# A minibinder on the membrane anchor of an Acinetobacter adhesin

The starting design is a 65-residue minibinder that lays one strand alongside a target strand and rests two helices against the adjoining sheet. Its target is the trimeric autotransporter adhesin YadA-like C-terminal membrane anchor domain-containing protein of Acinetobacter sp. ANC 3813. All structures and binding changes here are computed predictions, not experimental observations.

Target sequence: MHGHGNGHGSHGNGHGGVQGPIGPQGPIGPQGETGAAGEKGDTGADGVNGLSAYEVALGNGFDGTESEWLLSLKGMDGQSFSGEEYLNESKNYTDSRINDLNRRFDNFKGSVYAAVASSIAIASLPQPTDAGYSMLSIGAGTWKSEQGFAIGFSGVTQNNKYVYKMAASGNTEGDFGAGASVGVQWK

Starting binder: DDDFDGPFVIGVKLGEGDDLLDAVEKILTLLKELRSRDEVKNKKPIDMSIKAAEKLKEKLEKAKQ

Predicted complex (target, then binder):
Amino acid sequence: MHGHGNGHGSHGNGHGGVQGPIGPQGPIGPQGETGAAGEKGDTGADGVNGLSAYEVALGNGFDGTESEWLLSLKGMDGQSFSGEEYLNESKNYTDSRINDLNRRFDNFKGSVYAAVASSIAIASLPQPTDAGYSMLSIGAGTWKSEQGFAIGFSGVTQNNKYVYKMAASGNTEGDFGAGASVGVQWK
Amino acid sequence: DDDFDGPFVIGVKLGEGDDLLDAVEKILTLLKELRSRDEVKNKKPIDMSIKAAEKLKEKLEKAKQ
């Protein structure tokens, strides 16, 4: 017995359910003054929700059900032509924004992985173990699909008290980094 | 294990009397030998390292002038 409706079974459909439009209307309202001319309002109908594409087609988009529901030409005509264009344009815009966001996220992810690879390359650089020696070193590191390289200079002082290292790195994303440290060791 | 396709490191120790430019040349020689091995499939990190070492060599040569 509730065969139509905007409130079927409690579940919306895609337009607001359904596309739309269901209800009858309202007017002018003027309680005003001269004019009682306007009549009355009616109700506005809400739009449809973002359901799956198939659900939208079943609940609203397919002409058979909604056009029968919307016997009023006003709601059906306006929504069927203009609403479909706006829906497609909005979908295209949204898809474009999501694709752009995904591309930016992939680029950021690559930069982060490359920075990790650069850090691994620096961390892999050796240093001399004997006092009074220095070492020029170069190395490479990888993290996931990105790669980094590093070049470093390190050493241990002749009195065996200080250890130093400095390094610079680059990676497959074209980013660079550098670091330096000094340590004090004692017995 | 037969194929090398990953990180590598090369270090050249410098003691009293050693020349930094000679150390760079040794590193370049070792990098080019590593690059030529059949086990190395991904040459990009080695090529980037060779470029960095060549740039360092150029700067060291200019500093001698």
């Amino acid at each position: 017995m509730h065969g139509h409706g905007n409130g079927h079974g409690s579940h919306g459909n895609g337009h607001g359910g359904v596309q739309g439009p269901i209800g009858p209307q309202g007017p002018i309202g003027p309680q005003g003054e001269t004019g009682a001319a306007g009549e009355k309002g009616d109700t506005g109908a809400d739009g449809v929700n973002g359901l799956s594409a198939y659900e939208v087609a079943l609940g609203n988009g397919f002409d058979g059900t909604e056009s029968e529901w919307l016997l009023s030409l006003k709601g059906m005509d306006g929504q069927s032509f203009s609403g479909e264009e706006y829906l497609n344009e909005s979908k295209n815009y949204t898809d474009s924004r999501i694709n752009d966001l995904n591309r930016r996220f992939d680029n950021f992810k690559g930069s982060v992985y490359a920075a990790v690879a650069s850090s691994i390359a620096i961390a892999s650089l050796p240093q001399p173990t004997d006092a009074g020696y220095s070492m020029l070193s170069i190395g490479a590191g990888t993290w996931k699909s990105e790669q980094g390289f590093a070049i470093g200079f390190s050493g241990v002082t002749q009195n065996n008290k200080y250890v130093y290292k400095m390094a610079a790195s680059g990676n497959t994303e074209g980013d660079f980094g550098a670091g330096a440290s000094v340590g004090v060791q004692w017995k | 294990d037969d194929d090398f396709d990953g990180p590598f490191v090369i270090g050249v120790k410098l003691g009293e009397g050693d020349d930094l430019l000679d150390a760079v040349e040794k590193i370049l020689t070792l990098l080019k030998e590593l690059r030529s091995r059949d086990e190395v499939k991904n040459k990009k990190p080695i090529d980037m390292s060779i470029k960095a070492a060549e740039k360092l060599k150029e700067k060291l040569e200019k500093a001698k002038q």

Binder residues Phe8, Ile10, Val12 and Leu14 make backbone hydrogen bonds with target Ala140, Ile138, Leu136 and Ser134, respectively. The first helix covers target Leu136 and Ile138, while the second reaches across Ile138 to Phe149 and Thr172. Throughout, residues numbered above 100 belong to the target, and the baseline is the best design so far.

## The helices and the paired strand

For E16P with A53M, the predicted effect on binding is favorable. Ala53, in the second helix, only grazes Ile138, whereas methionine lies against both Ile138 and Ile151. In the loop, Glu16 has no stable contact and proline just brushes Gly132. Val24 loosens from Leu136. Better coverage of the two isoleucines is a plausible explanation, though the mutations are not tested separately. Both enter the baseline.

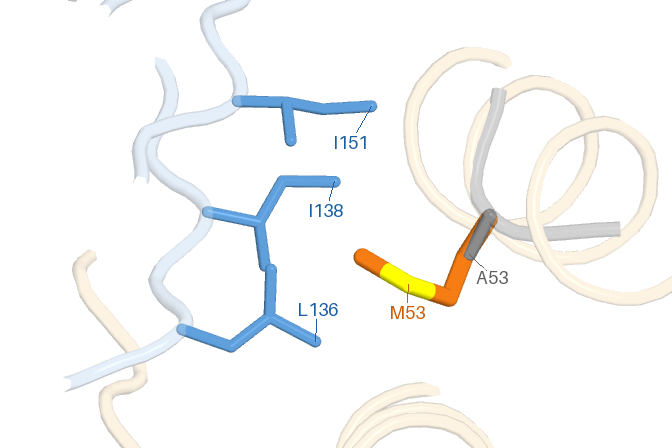
A53M beside target Leu136, Ile138 and Ile151, with the old side chain gray, the new one orange and target residues blue. Throughout, dashed lines are the polar contacts of just the one model drawn; the text counts only contacts that most of the models share.

The I27W variant is expected to lose much of its affinity. Ile27, in the first helix, sits against Leu136, and with tryptophan there the binder cannot be placed reliably. The indole ring is probably too large for the space between helix and sheet. Ile27 stays.

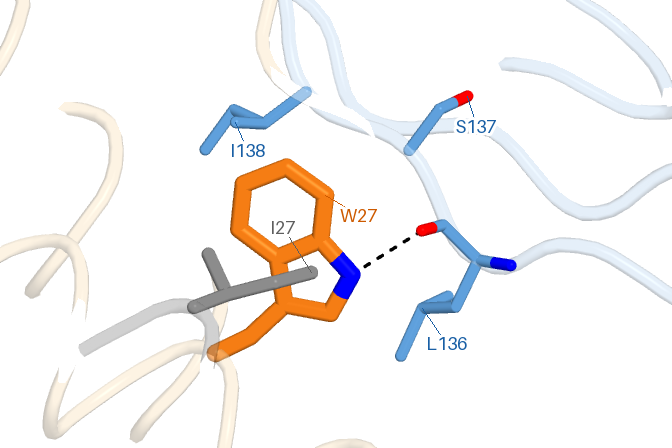
I27W with target Leu136, Ser137 and Ile138.

V12I and M48N together give what is predicted to be a far poorer binder than the baseline. Ile12 preserves the backbone hydrogen bond to Leu136. In the second helix, Met48 spans Phe149, Asn171 and Thr172, but the shorter, polar asparagine keeps only Phe149. Lys44 also leaves Thr172 and Ala52 leaves Phe149, although Lys13 gains contact with Asp130. This suggests a loosened second helix, but V12I may share the cost. Neither is kept.

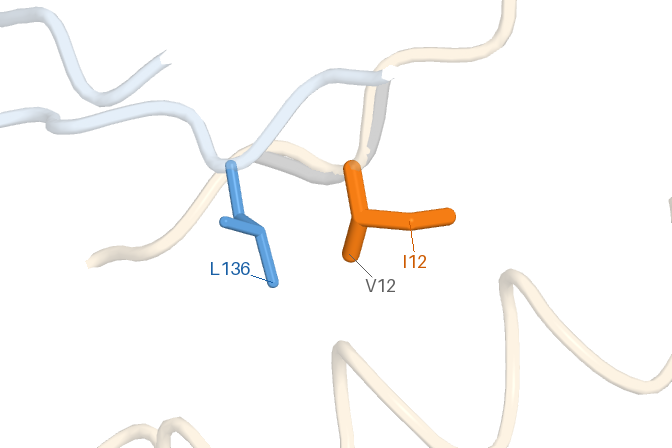
V12I next to target Leu136.

## The N-terminal loop and the first helix

In the modelled complex, the F4L variant binds about as favorably as the baseline. Neither side chain holds a lasting contact from this loop position, so there seems little to gain or lose. Phe4 remains.

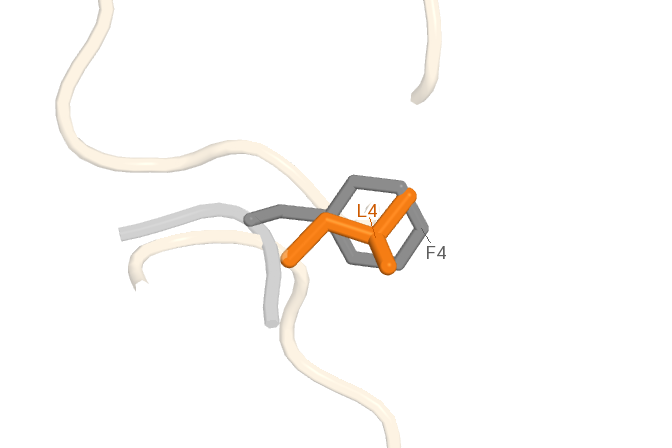
F4L, with no target residue near enough to draw.

Adding V24A and K26T should make predicted binding tighter. Both lie in the first helix, where position 24 skims Leu136 before and after, and position 26 has no settled partner in either form. Elsewhere, Leu14 gains contact with Met135 and Ile27 with Ser137. The helix may seat a little differently, but the mutated residues' own contacts do not explain the gain. Both are carried forward.

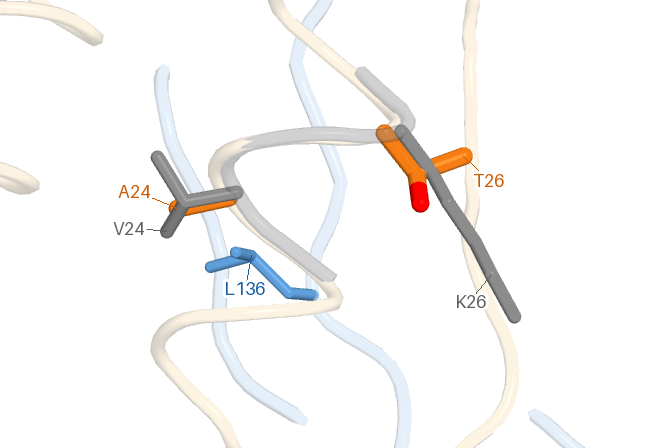
V24A and K26T with target Leu136.

With P7M, computed binding improves. Pro7, just before the binder's strand, makes only glancing contact with Ala140, Gly141 and Thr142, while methionine settles onto all three. A long, flexible side chain plausibly suits the open surface over a glycine. Phe8 also picks up Ile138 and Asn42 forms a hydrogen bond to Gln147, while Val9 loses Ser124. Met7 joins the baseline.

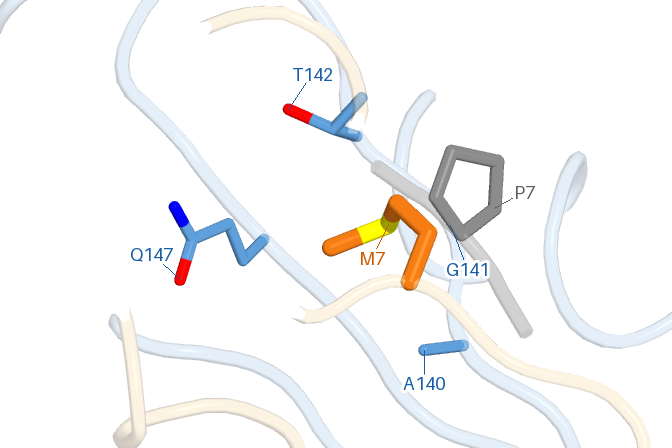
P7M with target Ala140, Gly141, Thr142 and Gln147.

For D5N, the predicted verdict is unfavorable. Neither aspartate nor asparagine engages the target steadily from this loop, so local contacts offer no explanation. Farther away, Phe8 loses Ile138 and Asn42 loses its bond to Gln147, while Val9 recovers Ser124. Removing the charge may shift the binder indirectly. Asp5 is retained.

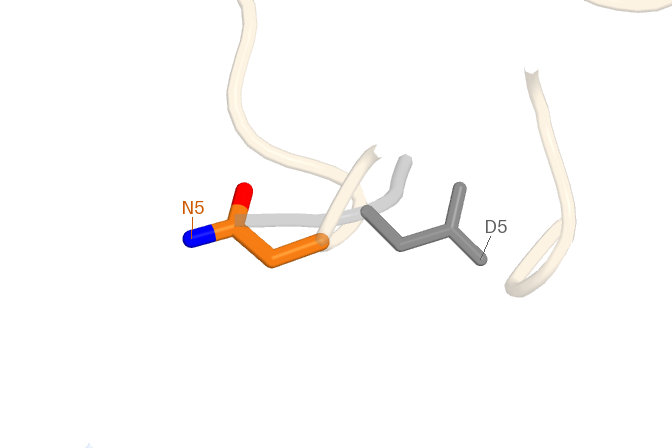
D5N, with no target residue within drawing range.

## The strand, its flanking loops and the helical face

The variant carrying L14A and A52V is expected to lose a great deal of affinity. Leu14, at the strand's end, covers Ser134, Met135 and Leu136, whereas alanine retains only the backbone bond to Ser134. Val52 meets Phe149 as Ala52 does. Met7 also slips from Ala140 and Ile27 from Ile138. Shortening the leucine looks the likelier cause, though A52V may contribute. Both are dropped.

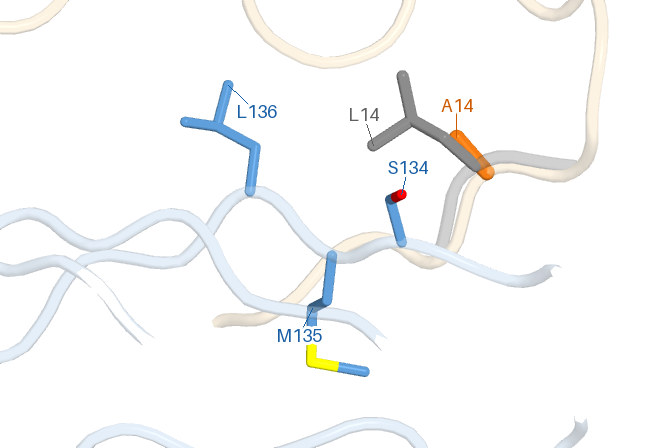
L14A with target Ser134, Met135 and Leu136.

F4L with D19S gives a design predicted to be on par with the baseline. Both are loop positions without a persistent target contact before or after, consistent with the neutral result for F4L alone. The baseline is unchanged.

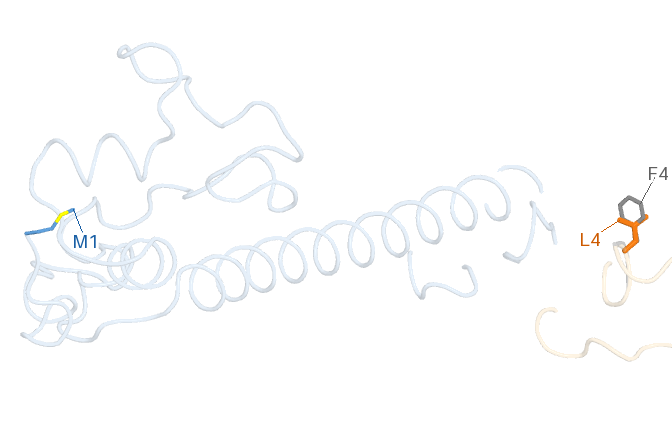
F4L with target Met1.

In the modelled complex, the L14R variant binds far less favorably than the baseline. Arginine keeps the backbone bond and adds another hydrogen bond to Ser134, but gives up leucine's close fit against Ser134, Met135 and Leu136. At the strand's other end, Met7 loses Ala140 and Thr142 and Phe8 loses Ile138, although Val9 regains Ser124. This single mutation suggests that an extra polar contact cannot replace hydrophobic burial here. Leu14 stays.

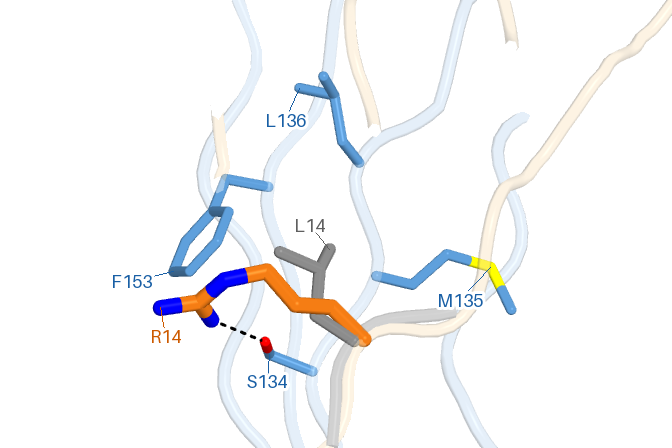
L14R with target Ser134, Met135, Leu136 and Phe153.

Adding D3K should leave predicted binding about the same. Aspartate and lysine both merely graze Thr142 from the N-terminal loop, so the sign of the charge appears unimportant here. The mutation is not adopted.

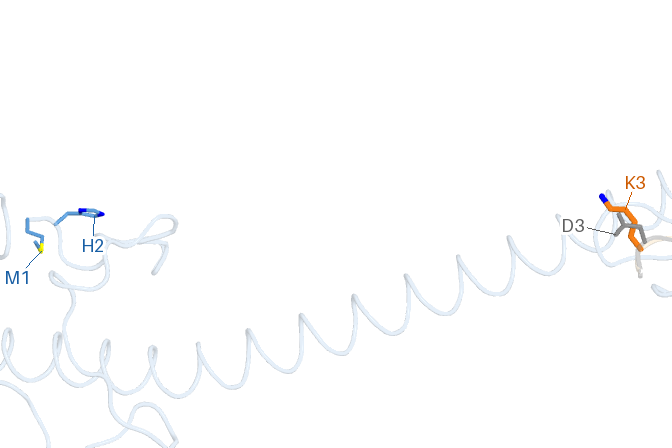
D3K with target Met1 and His2.

With V12M and S49I, computed binding weakens sharply. In the baseline, Val12 pairs with the backbone of Leu136, and Ser49, in the second helix, fits against Ile138. The variant has no dependable placement from which to read new contacts. Both replacements are larger, so crowding at either site is plausible. Neither is kept.

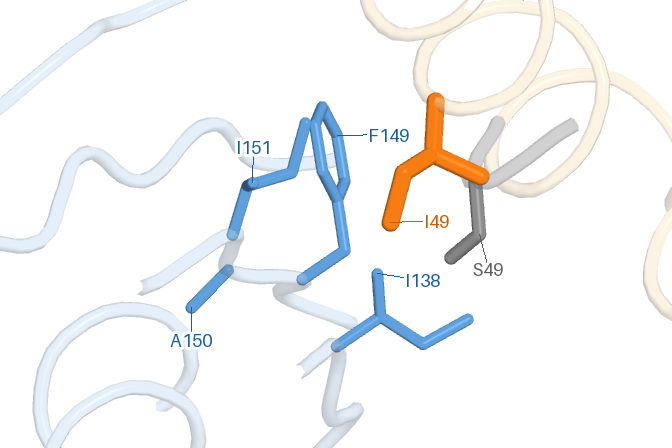
S49I with target Ile138, Phe149, Ala150 and Ile151.

For L14V with S49I, the prediction is strongly unfavorable. Again the binder's position is too uncertain to show what replaces the contacts of Leu14 and Ser49. Two such results cast suspicion on isoleucine crowding Ile138, but S49I is never tested alone, and valine may also lack leucine's reach. The baseline stands.

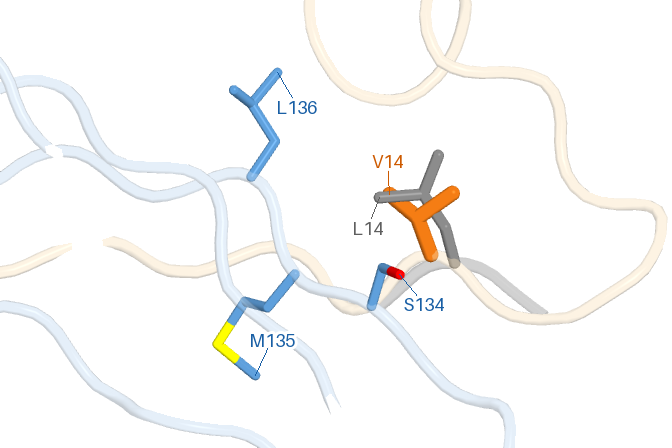
L14V with target Ser134, Met135 and Leu136.

The variant with V9N and L14T is expected to lose affinity. Asn9 keeps valine's contact with Pro126 and adds a hydrogen bond to the backbone of Ser124. Thr14 maintains strand pairing and makes a further bond to the backbone of Ser134, but sheds leucine's side-chain packing. New hydrogen bonds again seem a poor exchange for nonpolar contact. The loss is milder than in the other designs that replace Leu14, though either mutation could account for that. Both are discarded.

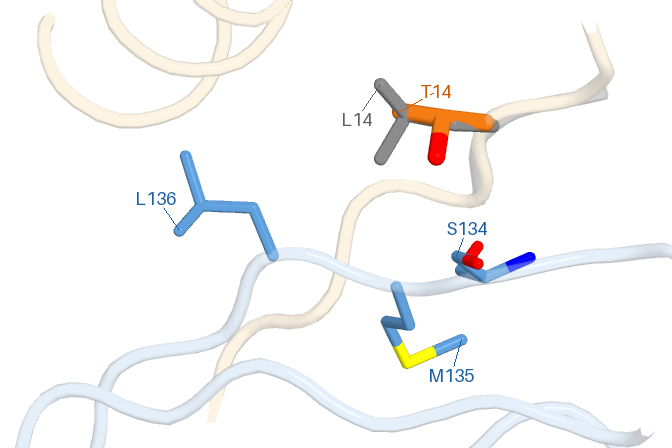
L14T with target Ser134, Met135 and Leu136.

I27W and K44Y together give a predicted binder far poorer than the baseline. Ile27 normally rests on Leu136 and Ile138, and Lys44, in the second helix, on Thr172, but this variant finds no well-defined seat. I27W alone has the same effect on an earlier baseline, so we learn little about tyrosine at position 44. Neither is carried forward.

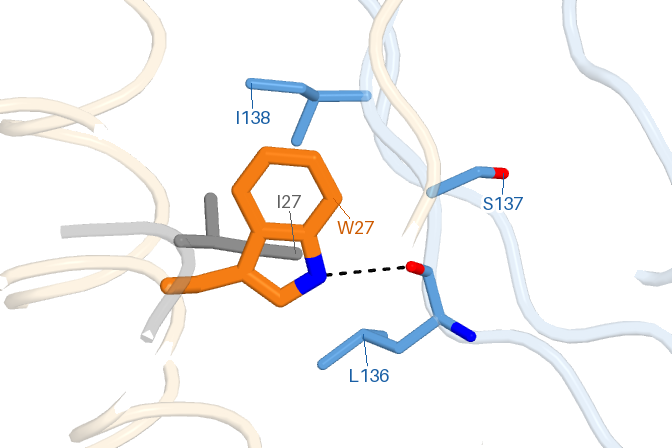
I27W beside target Leu136, Ser137 and Ile138.

## The interface as a whole

The best design carries P7M, E16P, V24A, K26T and A53M. It is predicted to bind far better than the start, and its interface is modelled with confidence.

Final binder: DDDFDGMFVIGVKLGPGDDLLDAAETILTLLKELRSRDEVKNKKPIDMSIKAMEKLKEKLEKAKQ

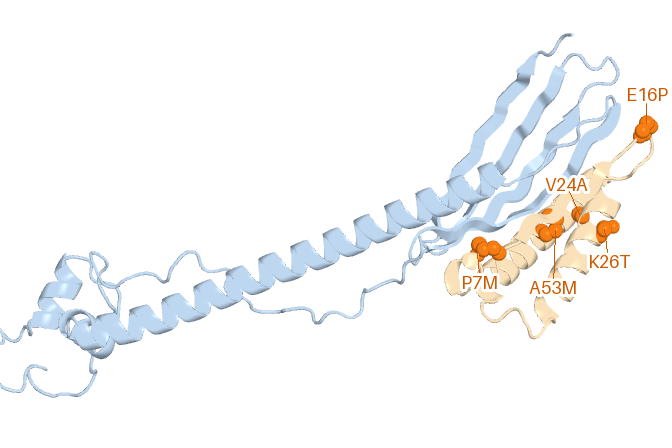
The final complex, with the target pale blue, the binder pale orange and side chains that differ from the start as orange spheres.

The predictions favor a binder that pairs with the target strand through the backbones of positions 8, 10, 12 and 14, then covers the neighboring surface with nonpolar side chains. Single mutations support methionine at 7, leucine at 14 and isoleucine rather than tryptophan at 27. Methionines at 48, over Phe149, and at 53, over Ile138 and Ile151, also look useful, though that evidence comes from paired mutations. Lys13 makes a salt bridge with Asp130 and Asn42 bonds to Gln147, but neither is tested directly.

The predictions argue against shorter or polar residues at 14, against asparagine in place of Asp5 and, less certainly, against added bulk at 12 or 49. The changes tried at loop positions 3, 4 and 19 make little difference. Above all, the modelled target favors hydrophobic side chains long enough to reach its sheet without crowding the helices that lie against it.